Design review of a minibinder against an LptE family protein

The target is an LptE family protein from the PVC group of bacteria. The site spans a helical surface, rich in acidic side chains with a few nonpolar ones among them, and a neighboring patch of strands and loops.

Target sequence: MRRYGMRVVMCAILWPLLSGCVGYRLGTTLPPGIRSLYVPAFVNRTGEPQVEVAATRAAIQEFQQDGTLRIVSEEAADGRLDVELLEFRLEPLRYDADNSRTTSEYRLIIIARVDFYRCGTGEMLTSRSVRGEAAFSPSGDLSLGKLEALPDAAEDLAHHIVKTVVEYW

Starting binder, 85 residues: DKLIIRILKIHIRIHKRRIKRAIKKSKKQLKKTTRKIKKKKVSRESKRKSLRSKIDRNLRRLKIPVSPHIRHIIIDIILIELMLD

Co-folded model of the target and the binder:
Amino acid sequence: MRRYGMRVVMCAILWPLLSGCVGYRLGTTLPPGIRSLYVPAFVNRTGEPQVEVAATRAAIQEFQQDGTLRIVSEEAADGRLDVELLEFRLEPLRYDADNSRTTSEYRLIIIARVDFYRCGTGEMLTSRSVRGEAAFSPSGDLSLGKLEALPDAAEDLAHHIVKTVVEYW
Amino acid sequence: DKLIIRILKIHIRIHKRRIKRAIKKSKKQLKKTTRKIKKKKVSRESKRKSLRSKIDRNLRRLKIPVSPHIRHIIIDIILIELMLD
Repeated sequence: MRRYGMRVVMCAILWPLLSGCVGYRLGTTLPPGIRSLYVPAFVNRTGEPQVEVAATRAAIQEFQQDGTLRIVSEEAADGRLDVELLEFRLEPLRYDADNSRTTSEYRLIIIARVDFYRCGTGEMLTSRSVRGEAAFSPSGDLSLGKLEALPDAAEDLAHHIVKTVVEYW
Repeated sequence: DKLIIRILKIHIRIHKRRIKRAIKKSKKQLKKTTRKIKKKKVSRESKRKSLRSKIDRNLRRLKIPVSPHIRHIIIDIILIELMLD
């Protein structure tokens, strides 16, 4: 009885520690056999030139920093991520207090379609739209403000792309 | 059973400590980013939204083992504390 009770106590202590790790993984799921990812350059279907360069770079950097999936060449990849940039727009958020026709703040918005699928079989794992955004003040030059906000919006989009793929919640 | 309760208390304490460490580490790593966001000529609402996104991104990089519900609470705590500094 006493020796059995000590073993139960030790198992009960180890069980919560192990369950903590298991519970951790319930919020992070990847399809079986996917450990590497190929991320080709994003297809730019917007009217904004070069947005795909910023977005692709930010996404690759975000996947590398996330570390769940290795970014590899097409030939070595378990999964493939095809991204189409569908919308690029500036949304007025606020107007000048003294002049309602003068916009004091914009939101730069990038909408993308993300298709994540298994190489070899072509099985579609995830297909959905994601959004990245950044606010800026035009400060007398709308084009300069847009240019300065683009990296922030691309990083925000990249964050949501990675989140969609690894399903970390 | 007193023993079971003691084991559960240890488990809760371990998770509480991990959450506290994560909050402290996230605030430290985001100190410079928070300063840059606060200096921007945008509304407080836009600053909060941008910082919330950065916190979520930072917590993902830290690989903190929490449920989505607890994650949102941690994000809110960090956001409030960074905005007050």

All structures and outcomes here are model predictions, and none has been checked by experiment.

The binder's second helix lies across the target's helices, with Lys54, Arg57 and Arg61 pairing with target carboxylates and Arg60 resting on target Lys163. The loop before it, including Val42 and Ser43, meets the strands. Each mutant is built on and compared with the reference, the best design so far, which is initially the starting binder. Replaced residues always belong to the binder.

Histidine in place of Lys49, with glutamate in place of Arg60, is disfavored by the calculation. His49 hydrogen bonds to target Glu133 where lysine made a salt bridge. Glu60 leaves target Lys163 and brings its negative charge close to target Glu167, and the pose shifts. Either the weaker pairing or the repulsion could be responsible.

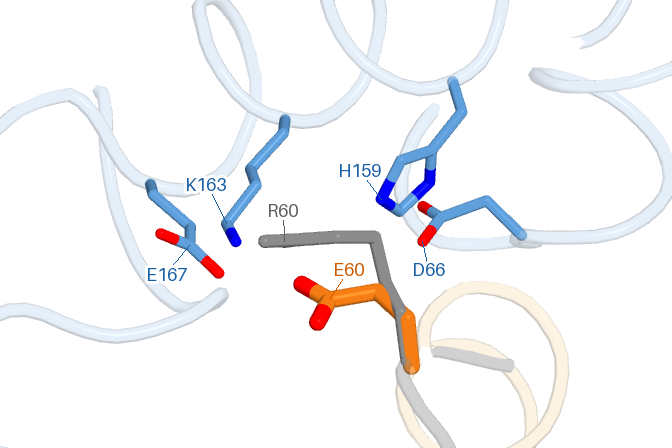
Glutamate in place of Arg60 near target Lys163 and Glu167, with the old side chain gray, the new one orange and target residues blue. Only one of the repeated predictions is pictured each time, with dashes for its possible hydrogen bonds; only those that persist from model to model count as bonds in the text.

Glutamine in place of Arg61, lysine in place of Ile64 and tryptophan in place of Pro65 together score far below the reference. The model cannot place this mutant reliably. Arg61 had a salt bridge to target Glu62 and a hydrogen bond to target Gln65, whereas the other replaced residues had little or no contact. Losing that charge is a plausible cause, though removing proline may also loosen the loop.

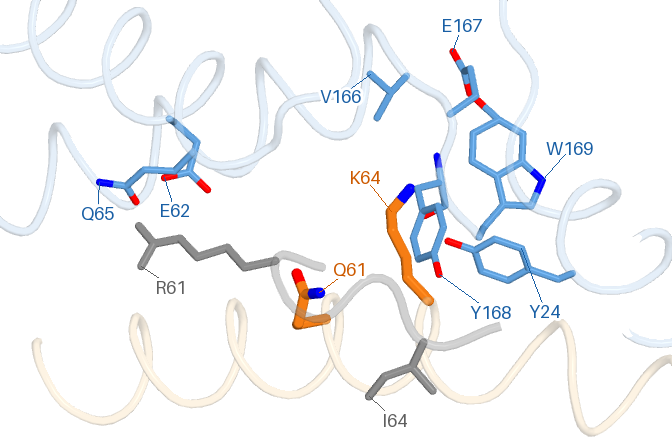
Glutamine in place of Arg61 and lysine in place of Ile64, overlaid on the reference pose near target Glu62, Gln65 and Trp169.

Glutamine in place of His11, serine in place of Lys40 and phenylalanine in place of Arg60 are expected to enhance affinity. Position 11 stays off the target, and Ser40 gives up a salt bridge to target Asp152. Where arginine lay against target Lys163, Phe60 also covers target His159 and Val166, and binder Lys63 gains a salt bridge to target Asp66. An aromatic ring probably suits this patch of ring and hydrocarbon surfaces, although its contribution is not isolated. All three replacements enter the reference.

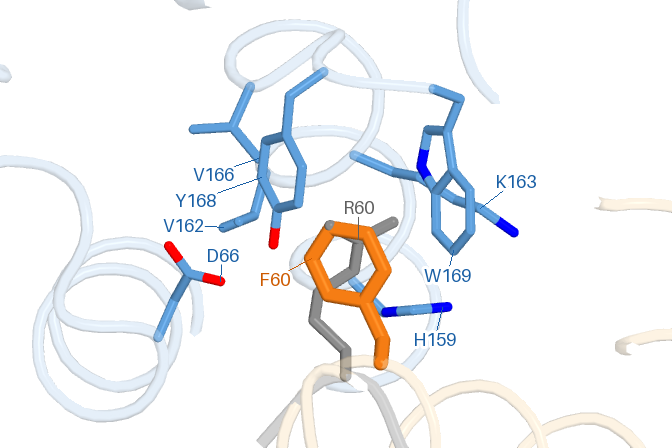
Phenylalanine in place of Arg60, beside target His159, Lys163 and Val166.

Asparagine in place of Gln11, with glutamine in place of Val42, ranks worse. Neither residue at position 11 holds a target contact. Val42 nestles against target Glu105, Ala135 and Phe136, but glutamine keeps only Ala135, adding a hydrogen bond to its backbone as the pose moves. That bond seems a poor exchange for compact nonpolar packing.

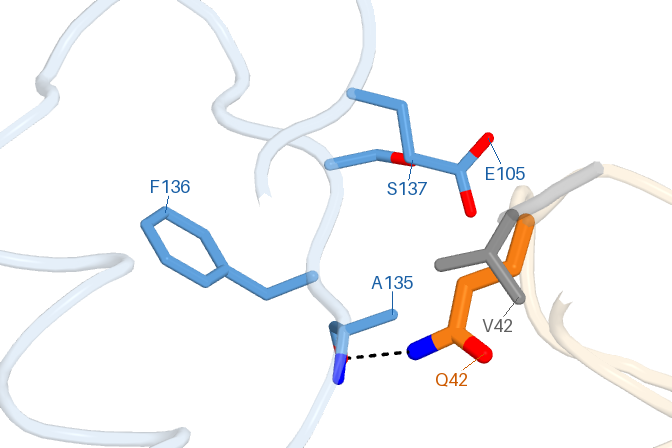
Glutamine in place of Val42, with target Glu105, Ala135 and Phe136.

Valine in place of Thr34 leaves the ranking about level. This first-helix position has no lasting target contact with either side chain. A hydrogen bond appears between binder Lys41 and target Ser139 without evident benefit, and the reference keeps threonine.

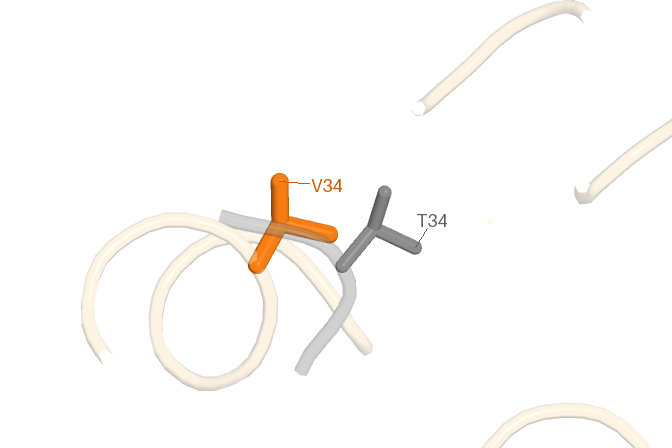
Valine in place of Thr34, with no target residue close enough to draw.

With asparagine in place of Arg57 and tyrosine in place of Phe60, the mutant is much less likely to bind, by the model. Arg57 bridges the target's Glu62 and Glu155 while lying against its His159. The short, neutral asparagine hydrogen bonds to Glu62 and His159 but loses Glu155. Tyr60 retains target Lys163 and Val166 but not His159, and the binder shifts. The lost salt bridges are a likely cause, so this says little about tyrosine alone.

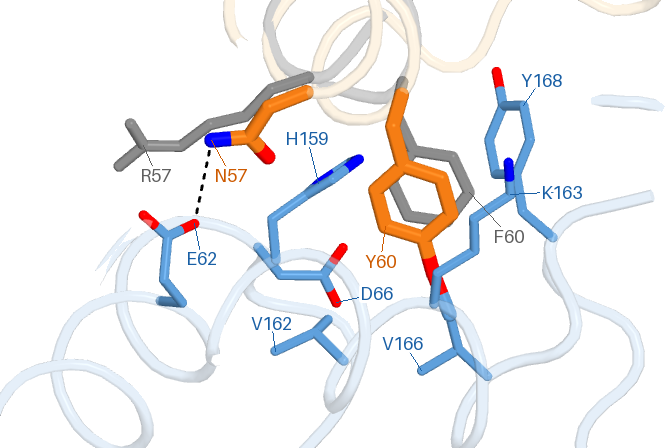
Asparagine in place of Arg57 and tyrosine in place of Phe60, near target Glu62, His159, Lys163 and Val166.

Lysine in place of Ser43, leucine in place of Asp56 and methionine in place of Pro65 are strongly disfavored by the calculation. No dependable pose emerges. In the reference, Ser43 hydrogen bonds to target Glu105 and sits against target Arg94, where a lysine might be crowded or repelled. Asp56 hydrogen bonds to target His159 and pairs with target Lys163, neither of which leucine can do. Pro65 only grazes target Tyr24, and the blame cannot be divided.

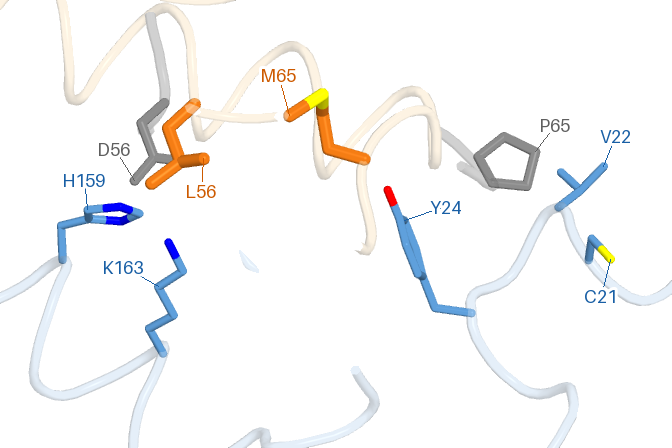
Leucine in place of Asp56 and methionine in place of Pro65, overlaid on the reference pose with target Tyr24, His159 and Lys163.

Arginine in place of Gln11, aspartate in place of Lys54 and glycine in place of Asp56 rank far worse. The docking again becomes uncertain. Gln11 had no target partner, but Lys54 paired with the target's Asp152 and Glu155, which an aspartate would be expected to repel. Glycine removes the side chain that held target His159 and Lys163, and may also destabilize the binder's helix.

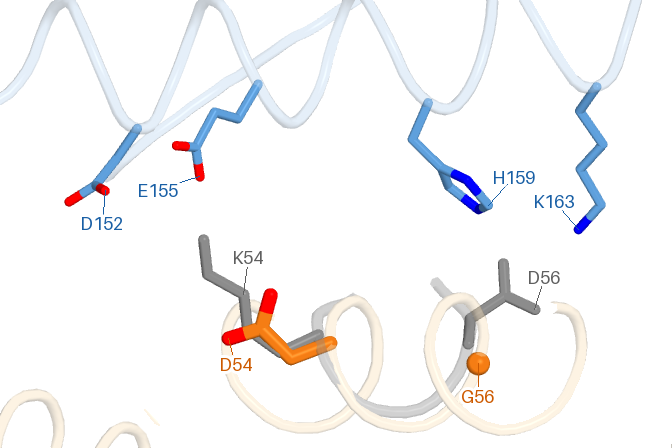
Aspartate in place of Lys54 and glycine in place of Asp56, overlaid on the reference pose with target Asp152, Glu155, His159 and Lys163.

Arginine in place of Lys49 is favored by the calculation. The salt bridge to target Glu133 survives, and in an adjusted pose the arginine also lies against that glutamate and target Arg107. Its flat guanidinium group may offer enough contact to outweigh the nearby positive charges of target Arg107 and Arg131. This replacement earns the credit alone and is carried forward.

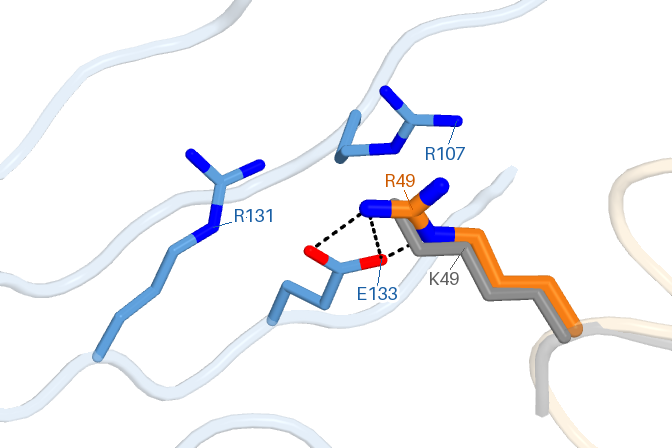
Arginine in place of Lys49, among target Arg107, Arg131 and Glu133.

Threonine in place of Ser26, valine in place of Thr34 and leucine in place of Ile64 score about the same as the reference. None of these positions engages the target before or after. Binder Arg49 loses its packing against target Glu133 at no apparent cost, and the replacements are not kept.

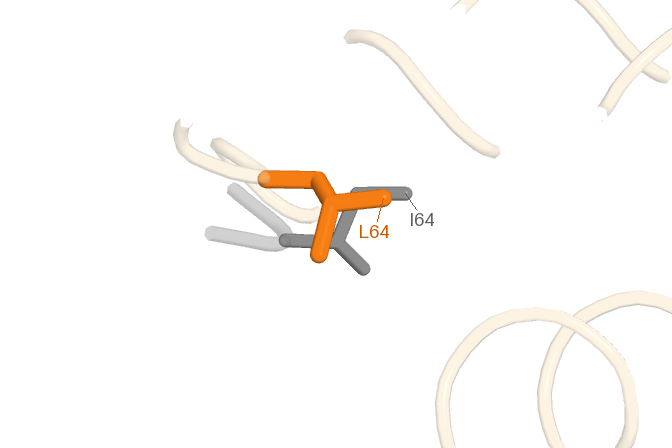
Leucine in place of Ile64, with no target residue within drawing range.

Isoleucine in place of Lys9, with glutamine in place of Leu62, scores above the reference. Neither position makes a steady target contact in either design. The pose shifts and binder Arg49 stops packing against target Glu133, so the contacts do not explain the gain. This mutant becomes the reference.

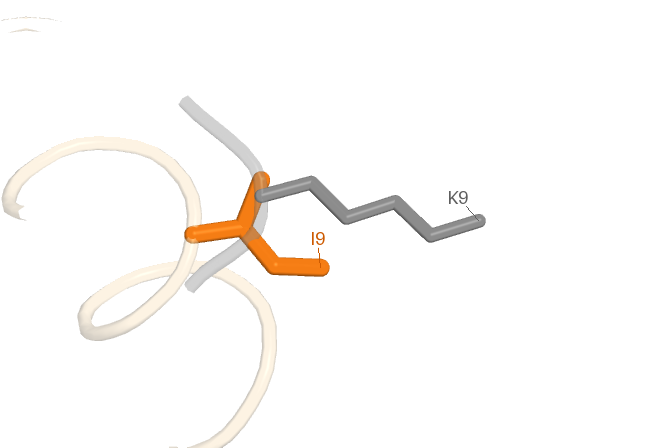
Isoleucine in place of Lys9, with no target residue near enough to show.

Histidine in place of Gln11 and arginine in place of Phe60, both starting residues, are expected to reduce affinity. Position 11 remains out of contact. Arg60 forms salt bridges to target Glu62, Asp66 and Glu167, but abandons the ring's packing on target His159 and Val166. Binder Lys54 also loses target Asp152. This suggests that covering the patch is worth more than adding charge pairs around it.

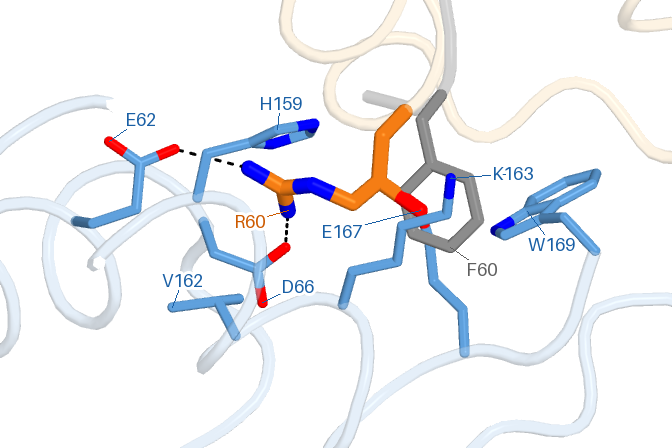
Arginine in place of Phe60, near target Glu62, Asp66, His159 and Glu167.

Leucine in place of Arg6, with threonine in place of Ser26, makes little difference to the ranking. Both first-helix positions stay clear of the interface. The hydrogen bond from binder Lys41 to target Ser139 disappears, hinting that it matters little, and the reference stands.

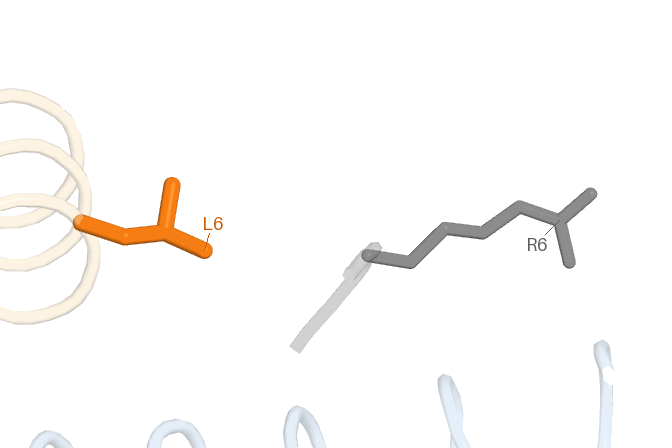
Leucine in place of Arg6, with no target residue close enough to appear.

Glutamine in place of Ser46, serine in place of Phe60 and isoleucine in place of Arg71 are expected to reduce affinity greatly. Gln46 trades a hydrogen bond to target Glu105 for contact with target Leu93 and Ala135. Ser60 only brushes the surface that phenylalanine covered, and Ile71 forfeits a salt bridge to target Glu167. The pose shifts, and any of these losses could contribute.

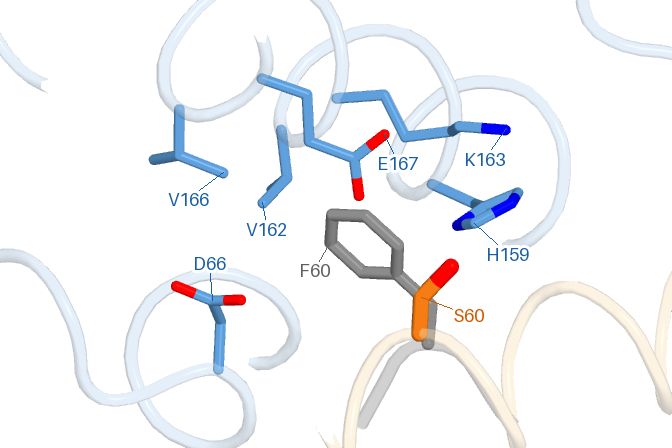
Serine in place of Phe60, facing target His159, Lys163, Val166 and Glu167.

Threonine in place of Arg49 makes the design less likely to bind, by the model. The binder moves, and threonine scarcely reaches target Glu133, losing the salt bridge and the packing on target Arg107. Relief from neighboring positive charges evidently does not compensate. Taken with lysine and histidine, this points to a need for length and positive charge.

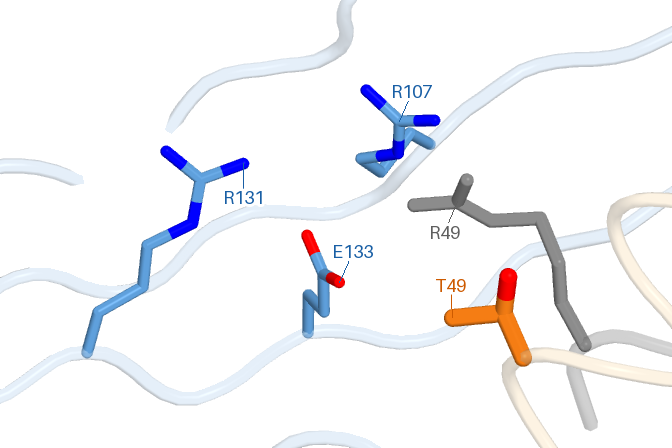
Threonine in place of Arg49, opposite target Arg107, Arg131 and Glu133.

Arginine in place of Lys41, with valine in place of Ile70, is neither favored nor disfavored. Arginine preserves the hydrogen bond to target Ser139, and position 70 has no steady partner either way. These conservative replacements appear tolerated but are not adopted.

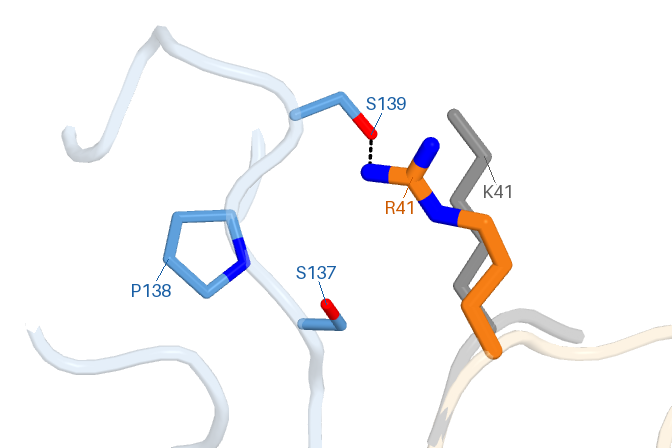
Arginine in place of Lys41, beside target Ser137, Pro138 and Ser139.

Methionine in place of Val42, with tryptophan in place of Pro65, scores below the reference. Like glutamine earlier, methionine keeps target Ala135 but loses target Glu105 and Phe136, suggesting that valine's shape matters as well as its nonpolar character. Trp65 exchanges packing on target Leu26 for a hydrogen bond to the backbone of target Gln65. The shifted binder gains contact with target Tyr24, while its Lys54, Asp56 and Arg57 each lose some of their hold.

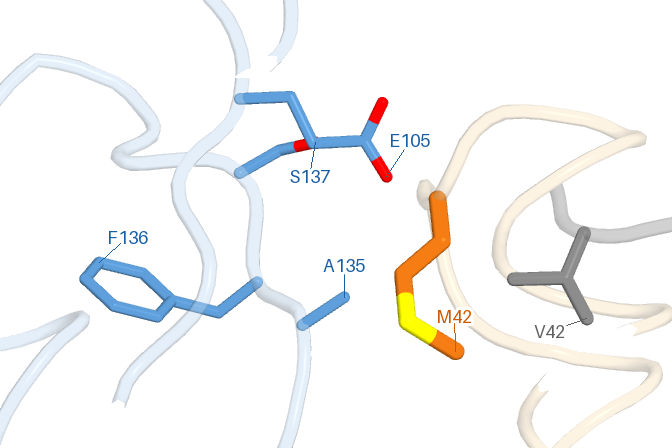
Methionine in place of Val42, with target Glu105, Ala135 and Phe136.

Asparagine in place of Ile7, proline in place of Ser43 and alanine in place of Ile70 rank much worse. Pro43 still rests on target Arg94 but, having neither a hydroxyl nor a backbone NH, loses serine's hydrogen bonding to target Glu105. As the pose shifts, binder Ser46 loses Glu105 too, and binder Lys54 loses target Glu155. Proline is the likeliest cause, although the other replacements, which make little or no target contact, could disturb the binder's fold.

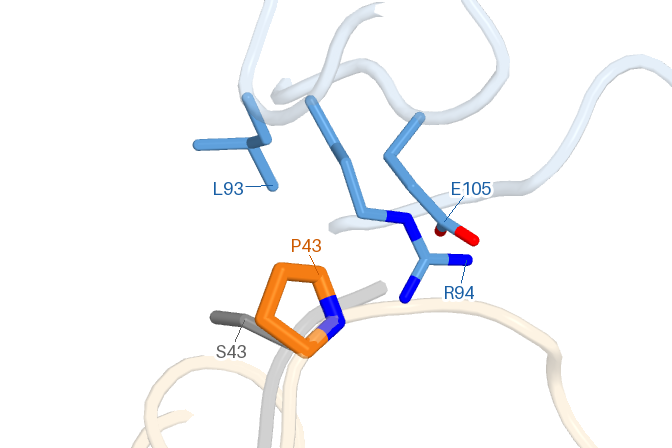
Proline in place of Ser43, near target Leu93, Arg94 and Glu105.

The best design overall is the reference carrying Ile9, Gln11, Ser40, Arg49, Phe60 and Gln62. It ranks far better than the starting binder, and its predicted interface is confident.

Final binder sequence: DKLIIRILIIQIRIHKRRIKRAIKKSKKQLKKTTRKIKKSKVSRESKRRSLRSKIDRNLFRQKIPVSPHIRHIIIDIILIELMLD

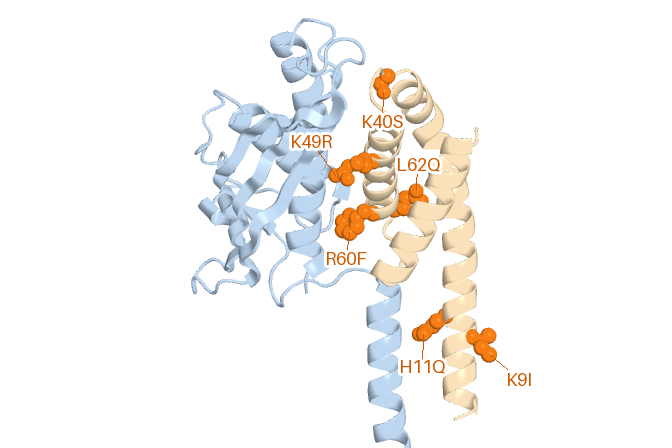
The final complex, with the target pale blue, the binder pale orange and side chains that differ from the start as orange spheres.

Against the target's helices, the predictions favor phenylalanine at binder position 60, covering target His159, Lys163 and Val166, within a border of complementary charges. Binder Lys54, Arg57 and Arg61 serve the acidic group of target Glu62, Asp152 and Glu155, while binder Asp56 meets target His159 and Lys163. Binder Lys63 and Arg71 extend the pairing to target Asp66 and Glu167.

Against the strands, they favor a compact valine at binder position 42, serines at 43 and 46 to hydrogen bond with target Glu105, and arginine at 49 to reach target Glu133 and Arg107. Only position 49 is supported by single replacements; the other preferences are inferred from combined ones.

The predictions argue against neutralizing or reversing the charges along the second helix, small or charged residues at 60, longer side chains at 42, and giving up Ser43 or Pro65. Replacements away from the interface mostly appear neutral, though the unexplained gain with Ile9 and Gln62 shows that they can matter.